Designing a nanobody against DNA polymerase III subunit psi

The target is DNA polymerase III subunit psi from Photodesmus: MQKQKTLLQDTSSYLKEMGISHWLLIHPEKLTGYKPTKITLRNSCKLLLVSTSCPALEEAKLFERVLKSIQLNLSQARHLIPEYLNYLAKHQLEWIWFADTKMIKGIAEKSLSSPSLSKLNNNRGERRALWKQICHFKNL

The starting nanobody, numbered sequentially along its chain, is: QVQLVESGGGLVRTGGSLRLSCAASGSLFGIPGMKWYRQAPGLQREWIATIIEGYPPLYASSVEGRFTGSRENEETVYLYLNNLEPEDTAVYYCEVYNPFYKKSYWGQGTQVTVSS

Predicted starting complex, target first:
């Protein structure tokens, strides 16, 4: 009984099946008229990763290692694309990490800058440079 | 990594109202968003609402105007079901997609039964 009209009526289900729902979570600005009003982070969120995409797979492993080095776990971190920073409101961030994005001062006490997580995985020098930034703040 | 628990279902008469809740625990890394689905007996699971932090909720046309979603906090969302009809009888589920793990997490569901 699956008709084309039924399929079209369930467009959101097919978008979910094709991964559009998580694409919407990442790129809601691509939908006409769908804009955030404000973004409030949990009080337990201590680190914000700012990058064009959410880390996954090997990038996620690197990200978790960085969090461990500053005594944070994944539940204390969040990712936002750079465009969402304009909507950031209430937060308790201690760290903000700009990966392959322009650094913006004044959001958290400790700011890190690096290339993309993908590039970090393949470049010892860039990993070392990030580690030097981290060590600077740990040695205050 | 994420656990979801729905609650608030029950038996209600036609025209009645219910408030469903979905509570999440565990690693909620990424852009937190929760979706509501329902599945009536013998039918496929139907998306009905998406609730993303900082954004207005999105609704399926079948429930728009009658159902209202809201976010209480990062771990809890509500779905207010108003003007319920027998056709709304279903198990209601919440789901979250975590892009870090590339995985969807589902709750066990809460039964809503609308009687005449």
């Amino acid at each position: 009984m699956q008709k084309q009209k039924t399929l079209l009526q369930d467009t959101s289900s097919y978008l979910k099946e094709m991964g559009i729902s998580h694409w919407l979570l990442i790129h809601p600005e691509k939908l006409t008229g769908y804009k955030p009003t404000k973004i409030t982070l949990r009080n337990s969120c201590k680190l914000l990763l700012v990058s064009t995409s959410c880390p996954a797979l090997e990038e996620a492993k690197l990200f978790e290692r960085v969090l461990k080095s500053i005594q944070l776990n994944l539940s204390q971190a969040r990712h936002l694309i750079p465009e969402y920073l304009n909507y950031l409101a209430k937060h308790q961030l201690e760290w903000i990490w700009f990966a392959d994005t322009k650094m913006i001062k004044g959001i958290a006490e400790k700011s890190l800058s690096s290339p993309s997580l993908s590039k970090l995985n393949n470049n010892r020098g860039e990993r070392r440079a990030l580690w030097k930034q981290i060590c600077h703040f740990k040695n205050l | 990594q994420v656990q979801l628990v729905e609650s608030g279902g029950g038996l209600v008469r036609t025209g009645g109202s219910l408030r469903l809740s979905c509570a999440a625990s565990g690693s909620l890394f990424g852009i937190p968003g929760m979706k509501w689905y329902r599945q009536a007996p013998g039918l496929q699971r139907e998306w009905i609402a998406t609730i993303i932090e900082g954004y207005p909720p999105l609704y399926a046309s079948s429930v728009e105007g009658r159902f209202t979603g809201s976010r209480e906090n990062e771990e809890t969302v509500y779905l207010y079901l108003n003007n319920l009809e027998p056709e709304d009888t279903a198990v209601y589920y919440c789901e979250v997609y975590n892009p870090f793990y590339k995985k969807s997490y589902w709750g066990q569901g809460t039964q809503v039964t609308v009687s005449s």

Every structure and binding outcome here is predicted by a model rather than measured.

1. What happens with Leu28Gln + Gly30Leu + Ile31Phe + Tyr101Thr? The three original CDR1 residues make no lasting contact, and CDR3's Tyr101 only grazes target Glu64 and Leu74. The mutant comes out far behind the starting design in the prediction, with no reliable placement on the target. Lost contacts hardly explain this; a change in CDR1's shape might.

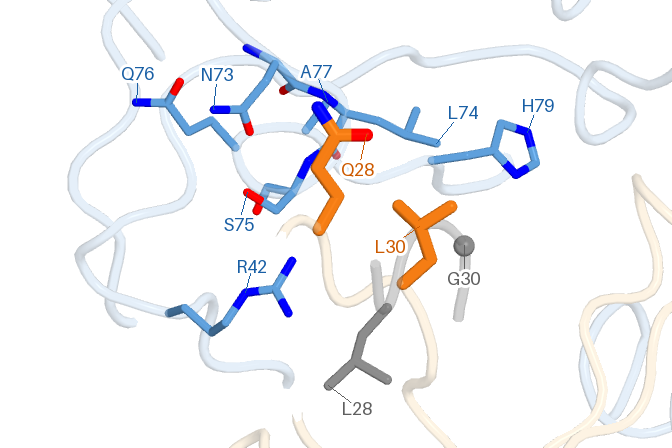
Gly30Leu and Leu28Gln are overlaid on the earlier pose near target Arg42, Leu74 and His79, with old side chains gray, new ones orange and target residues blue. Throughout, dashed lines are the polar contacts of just the one model drawn; the text counts only contacts that most of the models share.

2. How does Pro32Thr + Gly54Tyr fare? CDR1's Pro32 has no stable partner, while CDR2's Gly54 hydrogen-bonds to target Thr37, backbone to backbone. This mutant comes out ahead and becomes the parent for the next substitutions. Thr32 hydrogen-bonds to the backbone of target Leu25 and rests against Pro28, while Tyr54 trades the Thr37 bond for packing against target Pro36 and Ile39. Either the new hydrogen bond or the added nonpolar contact could be responsible.

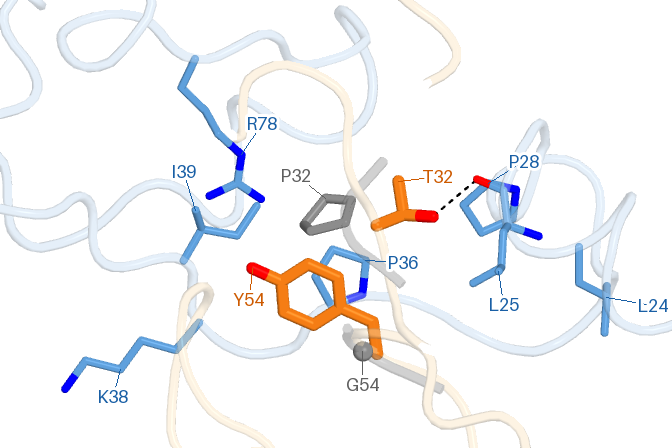
Gly54Tyr and Pro32Thr appear near target Leu25, Pro28, Pro36 and Ile39, with the old binder overlaid on the new pose.

3. What about Ser27Phe + Leu58His + Tyr97Asn + Lys102Ile? Ser27 in CDR1 and Leu58 in CDR2 brush target Leu74 and Leu24, respectively; in CDR3, Tyr97 meets target His22 and Ile26, and Lys102 meets Leu57. The prediction puts the mutant far behind, without a convincing docked arrangement. No single substitution can be blamed.

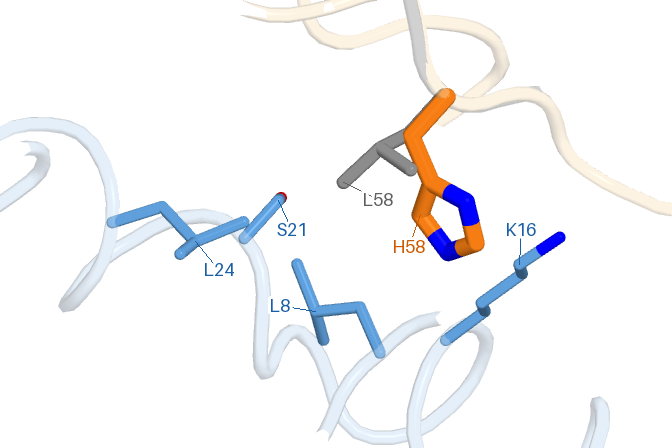
Leu58His is overlaid on the parent's pose near target Ser21 and Leu24.

4. What does Tyr97Asn do alone, removing the ring that lies against target His22 and Ile26? It comes out about level, and the parent stays. Asn97 only skims His22, while binder Trp47 gains target Tyr14 and binder Tyr54 gains Arg78 and Tyr84. The ring seems dispensable, so the previous setback probably involves the other substitutions.

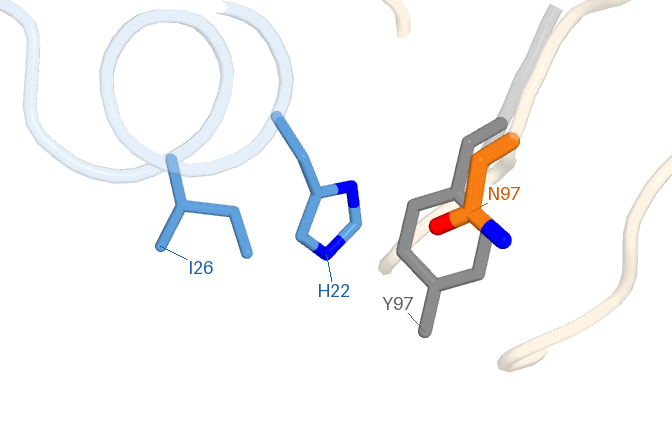
Tyr97Asn is shown beside target His22 and Ile26.

5. Where does Tyr97Ile + Phe100Asp land? Tyr97 touches target His22 and Ile26; CDR3's Phe100 nestles among target Pro55, Ala60, Phe63, Glu64 and Leu74, with a backbone hydrogen bond to Leu57. The mutant lands far behind, and the model cannot place it with confidence. Aspartate is the likelier cause, since it brings negative charge to a largely nonpolar patch beside a glutamate.

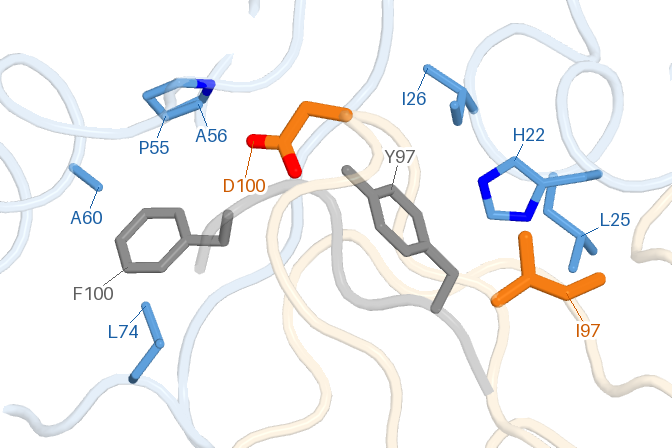
Phe100Asp and Tyr97Ile are overlaid on the parent's pose near target His22, Ile26, Pro55 and Ala60.

6. How does Thr32Met + Tyr55Ile compare? Thr32 engages the target's Leu25 backbone and Pro28, and CDR2's Tyr55 leans on target Leu31 and Tyr34. The prediction is roughly a tie, so neither substitution is kept. Met32 exchanges the hydrogen bond for packing against Leu25, and Ile55 retains the tyrosine's partners. Both sites appear to accept other nonpolar shapes.

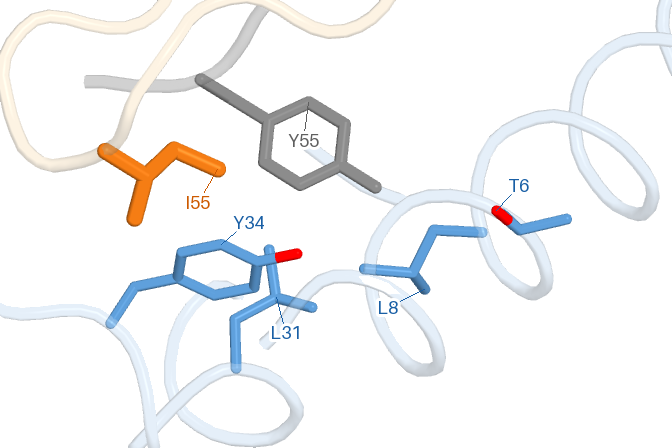
Tyr55Ile is shown with target Leu31 and Tyr34.

7. What follows from Tyr97Lys + Phe100Trp? Again, Tyr97 adjoins target His22 and Ile26, and Phe100 occupies the patch around target Ala60 and Phe63. This mutant comes out far behind, with no dependable binding geometry. Tryptophan may be too bulky for a site that suits phenylalanine, although the lysine's charge could also contribute.

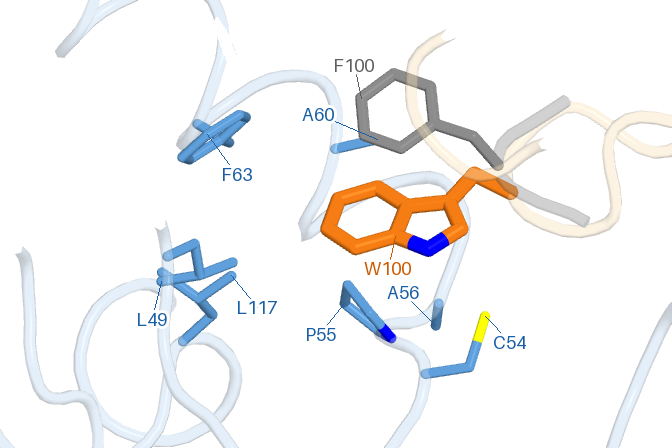
Phe100Trp is shown among target Pro55, Ala60 and Phe63.

8. What should we expect of Glu53Asn + Pro99Arg? CDR2's Glu53 forms a salt bridge with target Arg78, and CDR3's Pro99 just reaches target Ala56. The mutant comes out ahead in the prediction and is the new parent. Asn53 loses the bridge, but Arg99 lies against target Ile26 and Cys54 and hydrogen-bonds to the Ile26 backbone. CDR1 also gains contacts. Arginine's long reach may help outweigh the lost charge pair.

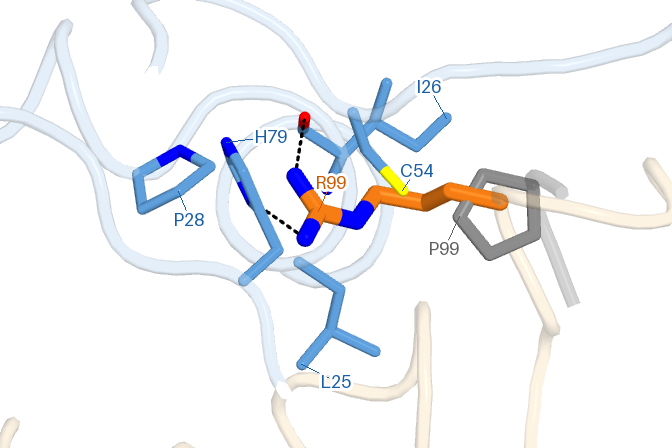
Pro99Arg is shown near target Ile26, Cys54 and His79.

9. What comes of Gly26Ala + Tyr55Arg? CDR1's Gly26 lightly touches target Arg42 and Ser75, while Tyr55 sits against target Leu31 and Tyr34. The mutant finishes about even with the parent, which is retained. Arg55 keeps Tyr34 and hydrogen-bonds to target Tyr84, but CDR1 loses contacts, so gains and losses may cancel.

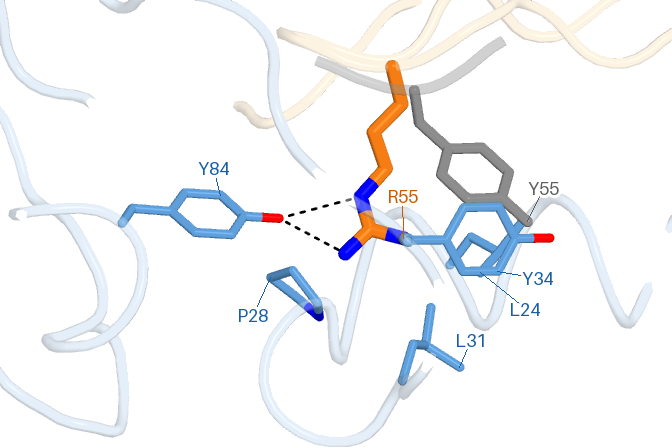
Tyr55Arg is shown near target Leu31, Tyr34 and Tyr84.

10. How does the design respond to Phe29Arg + Thr50Asp? CDR1's Phe29 is surrounded by target Cys54, Pro55, Phe63, Leu74, Ala77, Arg78 and His79. CDR2's Thr50 hydrogen-bonds to target Ser21 and touches Leu25. The mutant falls far behind, and no trustworthy complex emerges. Burying arginine in a mostly hydrophobic pocket beside Arg78 is probably costly, and aspartate next to Leu25 may add to the penalty.

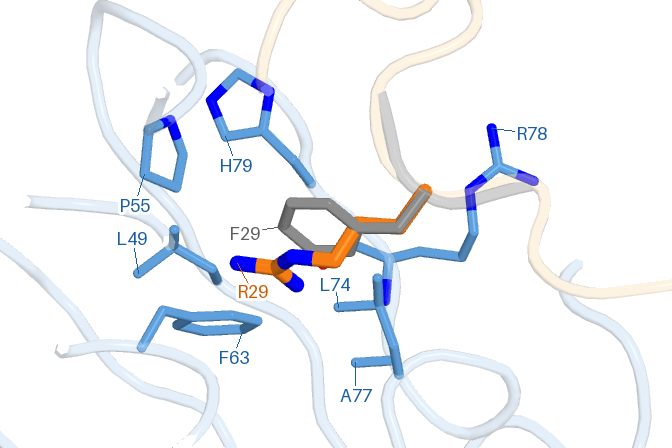
Phe29Arg is overlaid on the parent's pose among target Phe63, Leu74, Arg78 and His79.

11. What is the effect of Tyr97His + Arg99Tyr? Tyr97 contacts target His22 and Ile26, while Arg99 contacts Cys54 and bonds to the Ile26 backbone. The prediction places this mutant behind. His97 makes no persistent contact, and Tyr99 settles against target His22, Leu25 and Ile26, hydrogen-bonding to His22. Since Tyr97Asn is tolerated, losing the arginine's interactions is the more plausible cause.

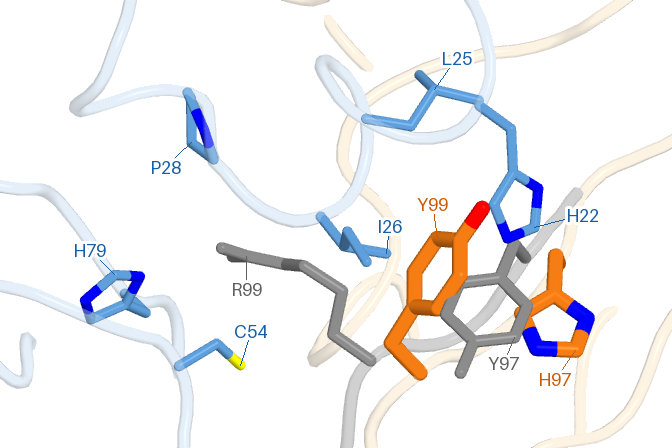
Arg99Tyr and Tyr97His are shown with target His22, Leu25, Ile26 and Cys54.

12. What if Tyr55Gly removes the side chain resting on target Leu31 and Tyr34? The mutant comes out ahead and takes over as parent. Gly55 scarcely meets those residues, but the backbones of binder Leu28 and Ile31 gain hydrogen bonds to target Arg78. The mutants carrying isoleucine or arginine here only tie, so glycine's small size or flexibility may let the nanobody seat differently.

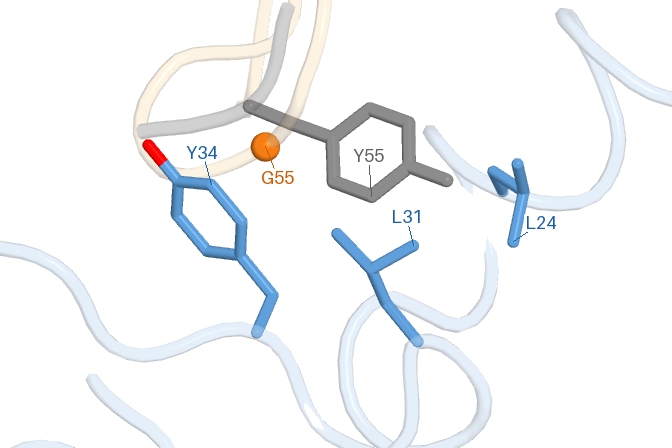
Tyr55Gly is shown near target Leu24, Leu31 and Tyr34.

13. Where does Leu58Ile + Asn98Asp + Tyr101Ser + Lys102Arg leave us? Leu58 touches target Ser21, CDR3's Asn98 has no regular partner, Tyr101 touches target Leu74, and Lys102 lies along target Ala56 and Leu57. Ahead in the prediction, this mutant becomes the parent. Ile58 and Arg102 keep the same partners, while Asp98 and Ser101 have no firm contact. Binder Phe29 adds packing with target Leu49 and a backbone hydrogen bond to Arg78, suggesting an indirect benefit that cannot be assigned to one substitution.

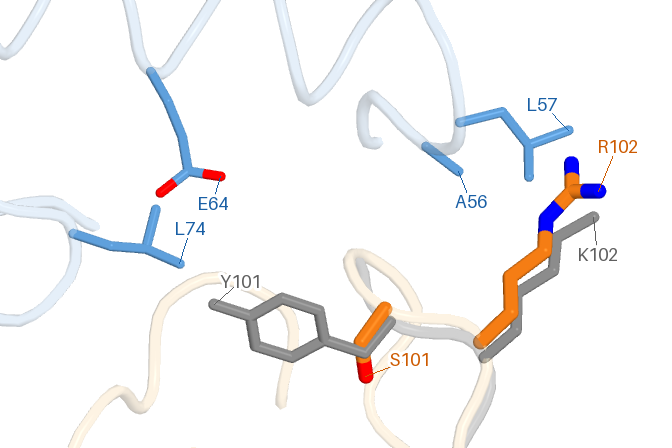
Lys102Arg and Tyr101Ser are shown with target Ala56, Leu57, Glu64 and Leu74.

14. How about Leu28Phe + Thr32Ile + Thr50Ser + Pro56Leu? Leu28 engages target Arg42 and Arg78, the threonines hydrogen-bond to target Leu25 and Ser21, and CDR2's Pro56 rests on target Leu31 and Tyr34. The mutant comes out behind. Phe28 loses Arg42, Ile32 loses the hydrogen bond, Ser50 keeps its bond but sheds packing, and Leu56 only grazes Tyr34. Backbone hydrogen bonds from binder Gly26 and Phe29 also disappear, so several small losses may add up.

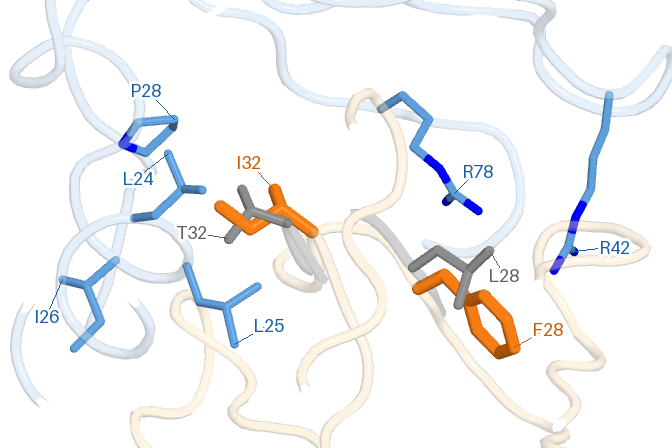
Thr32Ile and Leu28Phe are shown near target Leu25, Pro28, Arg42 and Arg78.

15. What does Phe29Leu + Tyr54Arg bring? Phe29 fills the pocket around target Phe63 and His79, and Tyr54 lies against target Pro36, Ile39 and Tyr84. In the prediction, the mutant comes out far behind. Arg54 keeps the tyrosine's partners, whereas Leu29 loses target Leu49, Cys54, Pro55, Leu74 and His79. Leucine probably underfills the pocket, though a cost from arginine cannot be excluded.

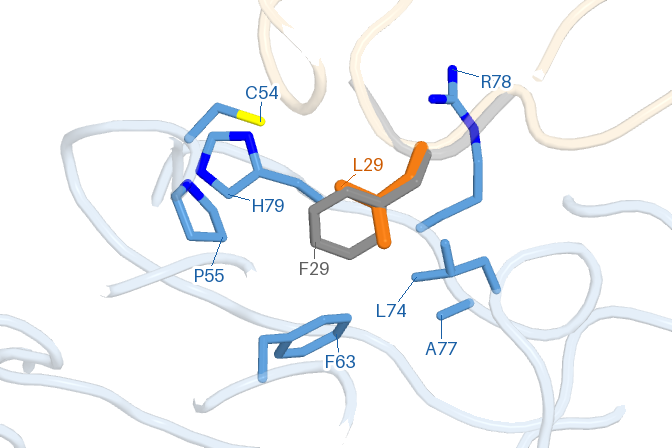
Phe29Leu is shown among target Cys54, Pro55, Phe63, Leu74 and His79.

The best design is mutant 13, which comes out far ahead of the start in the prediction and has a confidently modelled interface. It carries Pro32Thr + Glu53Asn + Gly54Tyr + Tyr55Gly + Leu58Ile + Asn98Asp + Pro99Arg + Tyr101Ser + Lys102Arg.

Its sequence is: QVQLVESGGGLVRTGGSLRLSCAASGSLFGITGMKWYRQAPGLQREWIATIINYGPPIYASSVEGRFTGSRENEETVYLYLNNLEPEDTAVYYCEVYDRFSRKSYWGQGTQVTVSS

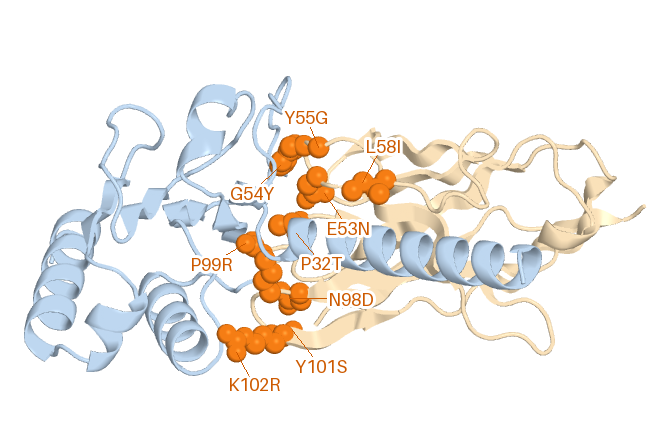
The final complex shows the target in pale blue and the binder in pale orange, with side chains that differ from the start as orange spheres.

What, then, does this target want from a binder? The predictions favor phenylalanines at binder positions 29 and 100, against the largely hydrophobic surface around target Pro55, Phe63 and Leu74. Every mutant that puts a charge or a differently sized side chain at either position falls far behind, although each carries another substitution too.

Around these apparent anchors, the predictions favor threonines at binder positions 32 and 50 that both pack and hydrogen-bond, Tyr54 against target Pro36 and Ile39, and a long hydrogen-bond donor, Arg99, which in the final model bonds to target His79. Glycine at binder position 55 is the only gain traced to a single substitution, while position 97 can spare its ring. They argue against disturbing the phenylalanines, and against CDR1 changes that sacrifice its backbone hydrogen bonds to target Arg42, Arg78 and His79.